Scientist: A lone arginine stands out in an acidic loop at this site on molybdenum cofactor biosynthesis protein B, from Pseudomonadota.

The target sequence is: MSKIDTNLPFLPVRIAVLTVSDSRTLETDTSGAALVARLEGAGHVLADRSIISDDADKIAAQLRKWIADPQVDVVITNGGTGVTGRDVTPEAFESVLEKRIEGFGELFRMLSYRKIGTSTIQSRALAGVAGGTYLFALPGSTGAVKDGWDDILVFQLDSRHRPCNFVELMPRLREGLKGNGHHD

The starting minibinder, of 68 residues, is: MTPEQREYIKKNVKDELADLKAKAEATGNPKVKDLMKLYEDMVALVEGGNVTDEEILAIMEEQEKLYQ

Structure prediction before any mutation:
């Protein structure tokens, strides 16, 4: 059973939040708002927040900007993960990711299955790494965003979570790069 | 549909209405108020007694349209 070790220091990370939607605005985007409230409530820092239409090139451009930004440690997106022609977030992620964290999407769907049944197979949630940055794509509904945070990311983005967490690995994400893996 | 799945959807609908009310109070945005009205109908349905599996499925389908 995993646990938070309160004897370890909490290390805040800087998180950029992207909502992928043709229709939502900051005023209507309860999914993005729920994610911001959660990450800040956990003690992390909101580094940036944007809403971008379901356009793979625009999404990828924003992801590359944050991957290059030394003030951004983590990117979390919501929306655009289905299977319709307008759902292009996974394709934008594939264009920028250097490594995939295959287990994230697998675990998200395993946990989601108990909640929505086989409909979860239509959710193309995924995660990966580019440069020194973690990236996570969640489905667009507020329930799915809350599930992705509350069931998985709240633990994996907590430096005190044992037996392991993504934060403890951050100094090693650029191992094997030419010493220029810093966000420039 | 399992009891866990039913309660998950009921909870999501009620939570979303609460979130929308908070955003409407903060901004006064008419599109947020329109979303509130849709979710008020959904909440009334799930709280109206013996909500059926068919009614919960209809809510799930409506939510999918909202997040397109």
């Amino acid at each position: 059973m995993s646990k938070i070790d309160t004897n370890l220091p909490f290390l805040p990370v800087r998180i950029a939040v992207l909502t992928v939607s043709d229709s939502r605005t900051l005023e209507t985007d309860t999914s993005g708002a729920a994610l911001v409230a959660r990450l800040e409530g956990a003690g992390h820092v909101l580094a940036d927040r944007s809403i971008i239409s379901d356009d793979a090139d625009k999404i990828a451009a924003q992801l590359r900007k944050w991957i290059a930004d030394p003030q951004v440690d983590v990117v979390i997106t919501n929306g655009g993960t289905g299977v319709t022609g307008r759902d292009v977030t996974p394709e934008a992620f594939e264009s920028v990711l250097e490594k995939r964290i295959e287990g994230f999407g697998e675990l998200f769907r395993m946990l989601s299955y108990r909640k929505i049944g086989t409909s979860t197979i239509q959710s193309r949630a995924l995660a990966g790494v580019a440069g020194g940055t973690y990236l996570f794509a969640l489905p667009g509904s507020t329930g799915a965003v809350k599930d992705g945070w509350d069931d998985i990311l709240v633990f994996q983005l907590d430096s005190r979570h044992r037996p392991c967490n993504f934060v403890e690995l951050m100094p090693r994400l650029r191992e094997g790069l030419k010493g220029n893996g810093h966000h420039d | 549909m399992t009891p866990e799945q039913r309660e998950y959807i009921k909870k999501n609908v009620k939570d979303e209405l609460a979130d929308l009310k908070a955003k409407a109070e903060a901004t006064g945005n008419p599109k947020v108020k329109d979303l509130m009205k849709l979710y008020e109908d959904m909440v009334a349905l799930v709280e109206g007694g013996n909500v059926t599996d068919e009614e919960i499925l209809a809510i799930m389908e409506e939510q999918e349209k909202l997040y397109q």

What kind of evidence do we have?

Colleague: All the structures and binding effects are calculated, and only experiments could confirm them. The starting design has no reliable placement on the target.

Scientist: The first candidate changes the binder's E to Y at position 16, in helix 1. What happens?

Colleague: E16 has no assignable contacts yet. The substitution is predicted to be deleterious, so the start remains the current lead. The variant cannot be placed reliably either, leaving the loss unexplained.

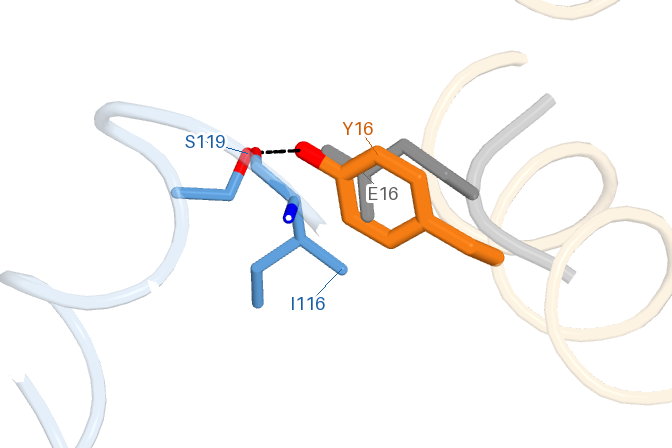
E to Y at position 16 near target I116 and S119, with the old binder overlaid on the new pose, the old side chain gray, the new orange and target residues blue. Only one of the repeated predictions is pictured each time, with dashes for its possible hydrogen bonds; the text counts only contacts that most of the models share.

Scientist: And L to Y at position 20, on the same helix?

Colleague: L20 likewise has no defined partners. This is a predicted gain and becomes the current lead. Y20 hydrogen-bonds to the backbone of target T28 and rests against T28 and T30. Its ring and hydroxyl together probably help settle the binder in place.

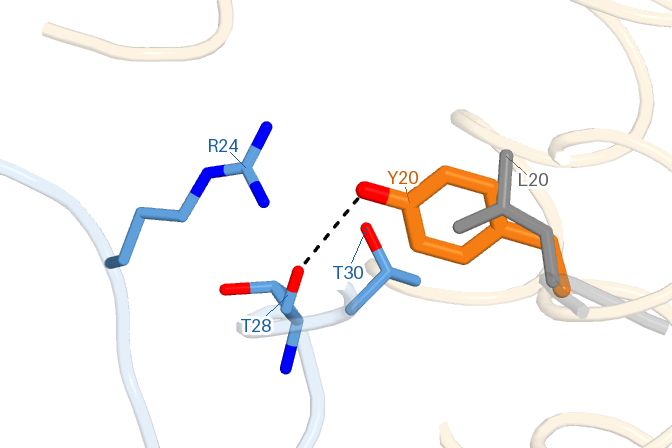
L to Y at position 20, with target R24, T28 and T30.

Scientist: What about E to N at position 16?

Colleague: E16 now hydrogen-bonds to target T30 and T142. The predicted loss is large, and E16 stays. The variant has no dependable pose, perhaps because the shorter, uncharged asparagine cannot bridge those threonines.

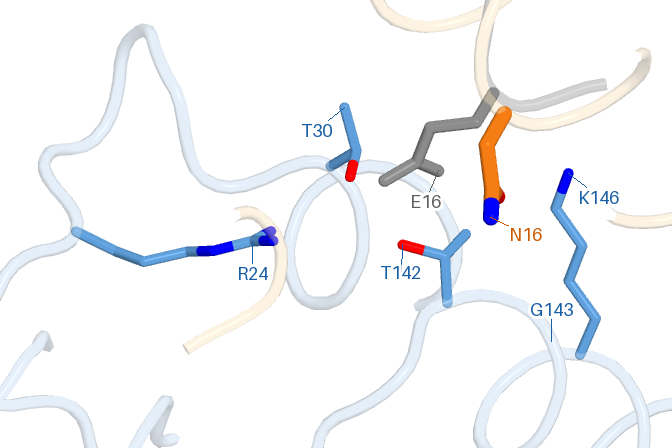
E to N at position 16, overlaid on the earlier pose near target T30, T142 and K146.

Scientist: Suppose E to N at position 16 comes with Y to F at position 20 and E to K at position 25?

Colleague: E16 bonds to target T30 and T142, Y20 bonds to T28's backbone, and E25 has no consistent partner. This candidate is expected to be a much weaker binder. Its placement is uncertain. Phenylalanine lacks the bonding hydroxyl, but N16 alone could account for the loss.

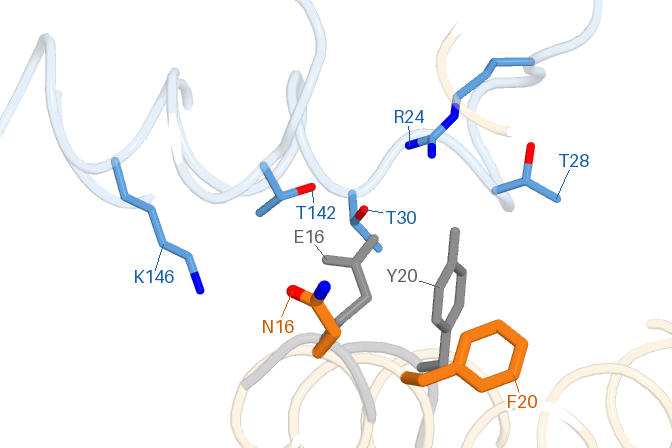
E to N at position 16 and Y to F at position 20, overlaid on the earlier pose near target T28, T30 and T142.

Scientist: How does T to H at position 27 fare?

Colleague: T27, in helix 1, lies against the target's E27. The substitution is predicted to be very harmful and is set aside. No clear pose remains, and the contacts don't explain why.

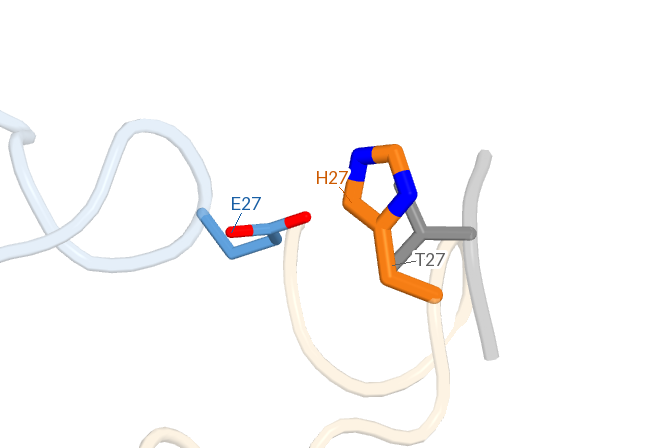
T to H at position 27, beside target E27.

Scientist: And E to L at position 16?

Colleague: That replaces the glutamate linking target T30 and T142. The modelled interface deteriorates sharply, and the binder loses its defined position. Leucine's side chain cannot hydrogen-bond, which, alongside the asparagine and tyrosine results, suggests a need for glutamate's particular reach and carboxylate.

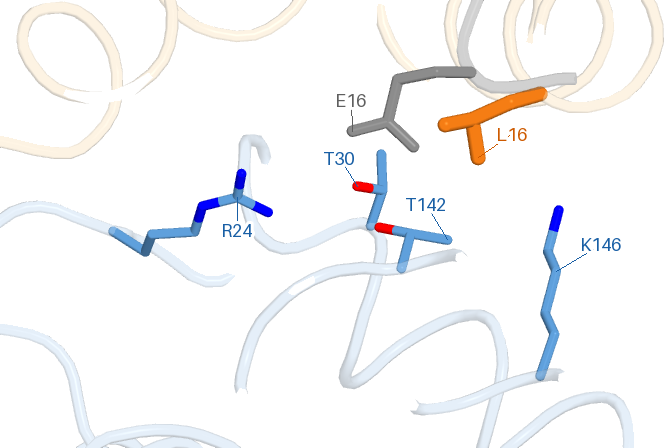
E to L at position 16, overlaid on the earlier pose near target T30 and T142.

Scientist: What about D to Q at position 19, K to S at position 31 and L to W at position 66?

Colleague: D19, in helix 1, touches target T30 and forms a salt bridge with K146. K31, in helix 2, touches T28, and L66, in helix 3, bonds through its backbone to R24. The combination is predicted to be strongly deleterious, with no trustworthy pose. Removing D19's charge may matter, but no substitution is isolated.

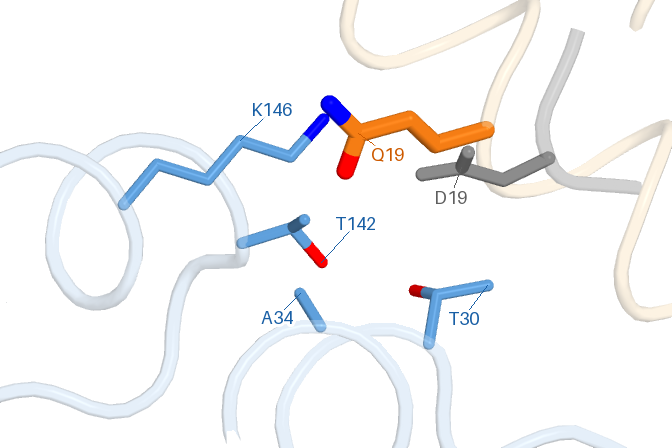
D to Q at position 19, overlaid on the earlier pose near target T30 and K146.

Scientist: And K to E at position 11, Y to F at position 20 and Q to E at position 68?

Colleague: K11, in helix 1, makes no lasting contact. Y20 meets target T28 and T30, and the terminal Q68 bonds through its backbone to S21 and D22. The result is a large predicted loss, and the pose becomes uncertain. The missing hydroxyl or added negative charge near an acidic loop could be responsible.

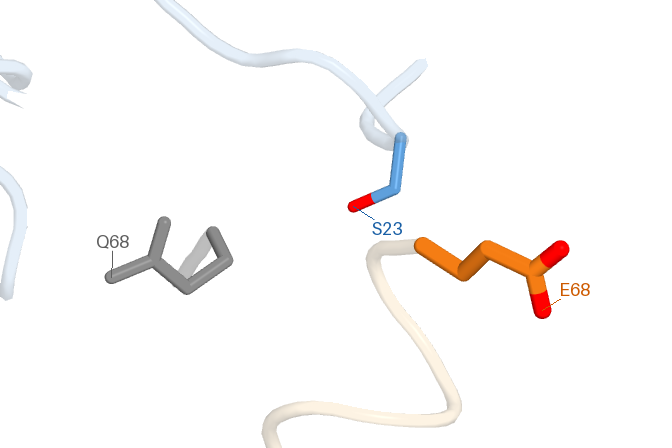
Q to E at position 68, overlaid on the earlier pose near target S23.

Scientist: What follows from Y to D at position 8, Y to H at position 20 and Y to N at position 67?

Colleague: Y8, in helix 1, lies against target K115, I116 and D147, and hydrogen-bonds to D147. Y20 covers T28 and T30, while Y67, in helix 3, meets R24, G140 and S141. A far weaker binder is expected, and no placement is convincing. Losing so much aromatic surface is a plausible cause, though the individual effects cannot be separated.

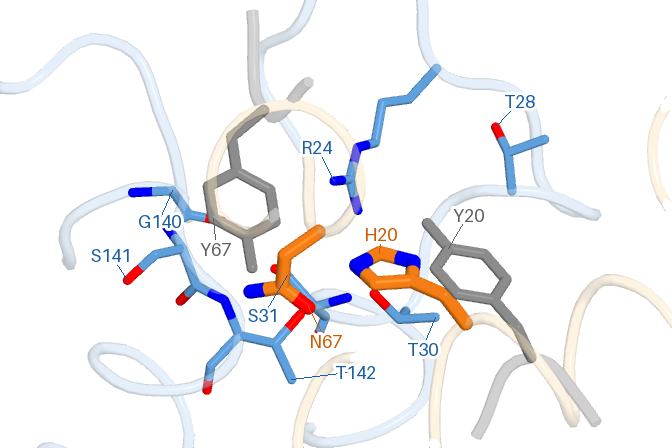
Y to N at position 67 and Y to H at position 20, overlaid on the earlier pose near target R24, T28, T30, G140 and S141.

Scientist: How about K to R at position 14?

Colleague: K14, in helix 1, has no stable target contact. The substitution is predicted to be beneficial and joins Y20 in the current lead. R14 has no stable partner either. Elsewhere, E16 gains packing against target T142, while binder Q5 loses I116 and K31 loses T28. These shifts don't clearly explain the gain.

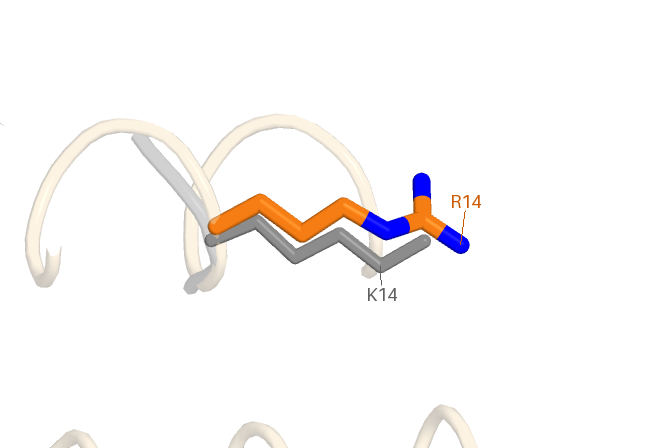
K to R at position 14, with no target residue close enough to draw.

Scientist: Then E to K at position 4, K to L at position 23 and T to H at position 27, all in helix 1?

Colleague: E4 only grazes target R114. K23 bonds to the backbone of target L26 and touches E27 and T30, while T27 now lacks a steady partner. The modelled interface improves, and the current lead takes all three substitutions. K4 has no consistent contact, L23 rests on T28 and T30, and H27 meets E27. Y20's hydrogen bond disappears, as does packing of Q5 against K115 and E16 against T142. Leucine may suit the threonines' methyl groups, but it cannot be given sole credit. H27 alone is predicted to be very harmful in the earlier lead, so context seems to matter.

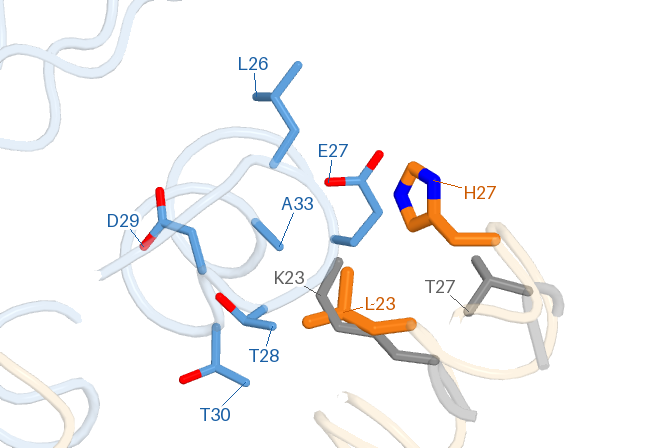
K to L at position 23 and T to H at position 27, with target L26, E27, T28 and T30.

Scientist: What does N to Q at position 29 do?

Colleague: N29, in the loop after helix 1, touches target E27. The substitution is predicted to be neutral, so N29 stays. Q29 makes no steady contact, and binder K31 meets E27 while V32 loses it. That exchange may roughly balance out.

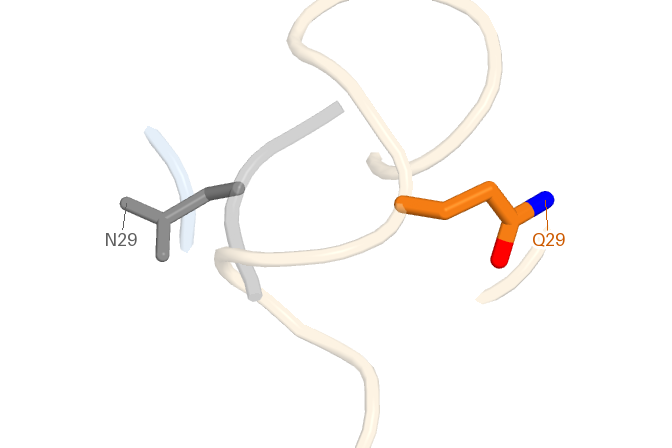
N to Q at position 29, with the old binder overlaid on the new pose and no target residue close enough to draw.

Scientist: And Y to W at position 67?

Colleague: Y67 lies against target G140 and S141, and its backbone bonds to R24. Tryptophan is predicted to be very harmful and is not kept. It touches R24, G140, S141 and T142, but that backbone bond is gone. So are E16's hydrogen bonds to T30 and T142, and Q68's to D22. The larger ring probably wins contact at the cost of the surrounding polar network.

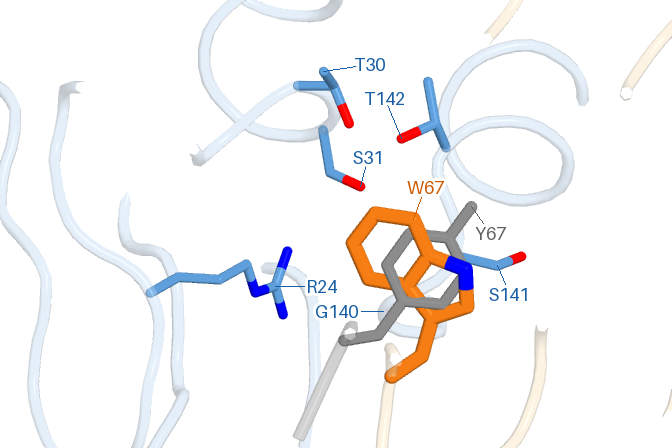
Y to W at position 67, with target R24, T30, G140, S141 and T142.

Scientist: What about D to E at position 19?

Colleague: D19 touches target T30 and pairs with K146. There is a large predicted loss, so D19 stays. E19 keeps both interactions, while E16 adds packing against T142 and Q68's backbone adds a bond to S23. The contacts don't explain this result, although the longer side chain might fit less comfortably.

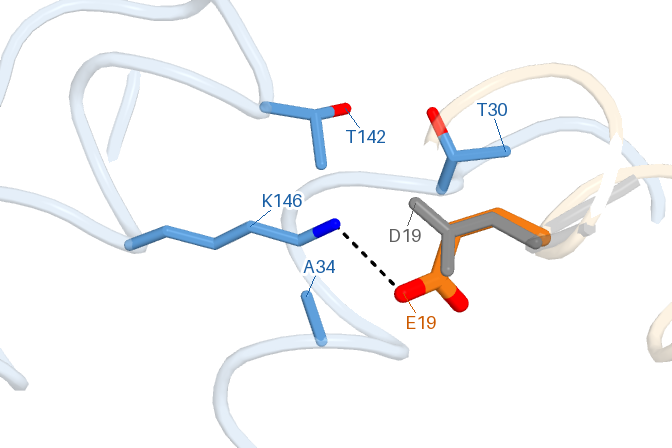
D to E at position 19, with target T30 and K146.

Scientist: And H to N at position 27?

Colleague: H27 rests against target E27. The substitution is predicted to be harmless but offers no clear gain, so the current lead stands. N27 still touches E27 and adds a hydrogen bond to its backbone, perhaps compensating for the lost ring.

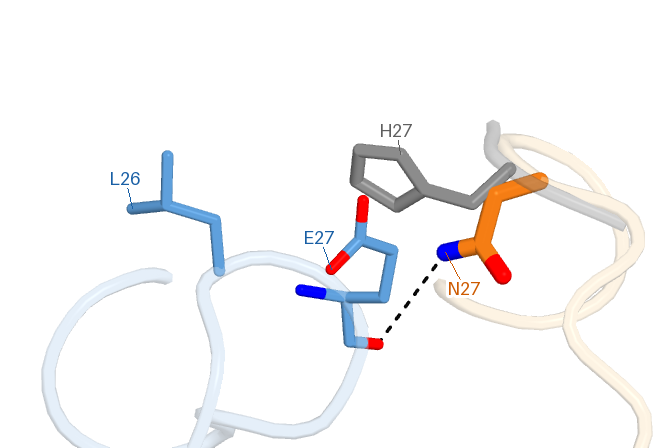
H to N at position 27, with target L26 and E27.

Scientist: Which design is best overall?

Colleague: The one carrying K4, R14, Y20, L23 and H27. It is expected to be a far stronger binder than the start, and its interface is modelled with confidence.

Its sequence is: MTPKQREYIKKNVRDELADYKALAEAHGNPKVKDLMKLYEDMVALVEGGNVTDEEILAIMEEQEKLYQ

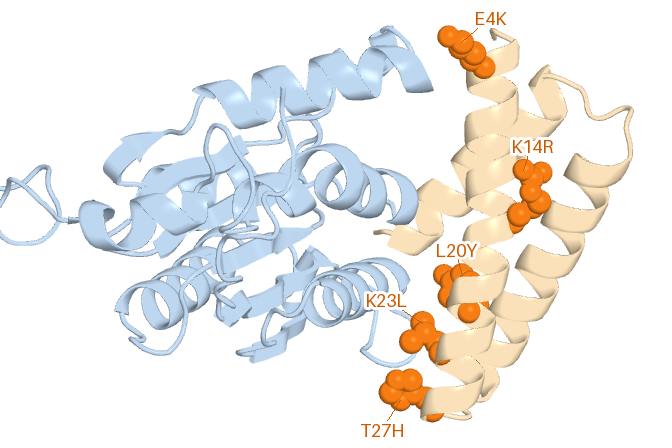
The whole final complex, with the target pale blue, the binder pale orange and side chains that differ from the start as orange spheres.

Scientist: So what does this target want from a binder?

Colleague: The predictions favor a helix that offers glutamate at position 16 to target T30 and T142, aspartate at 19 to K146, and tyrosine at 20 to T30. Leucine at 23 against T28 and T30, and tyrosine at 8 against K115, I116 and D147, also appear suitable, though that evidence comes from combined substitutions. Nonpolar V32 and L35 in the binder's second helix cover T28. At the far end of the chain, the predictions favor tyrosine at 67 against G140 and S141, with the binder's backbone bonding to S21, D22 and R24.

Beside target E27, histidine or asparagine serves at position 27 in the final context, and position 29 accepts asparagine or glutamine. The predictions argue against removing the carboxylate at 16, lengthening the acid at 19, enlarging the ring at 67 or stripping out the interface tyrosines together, even where a substitution keeps the charge or adds contacts.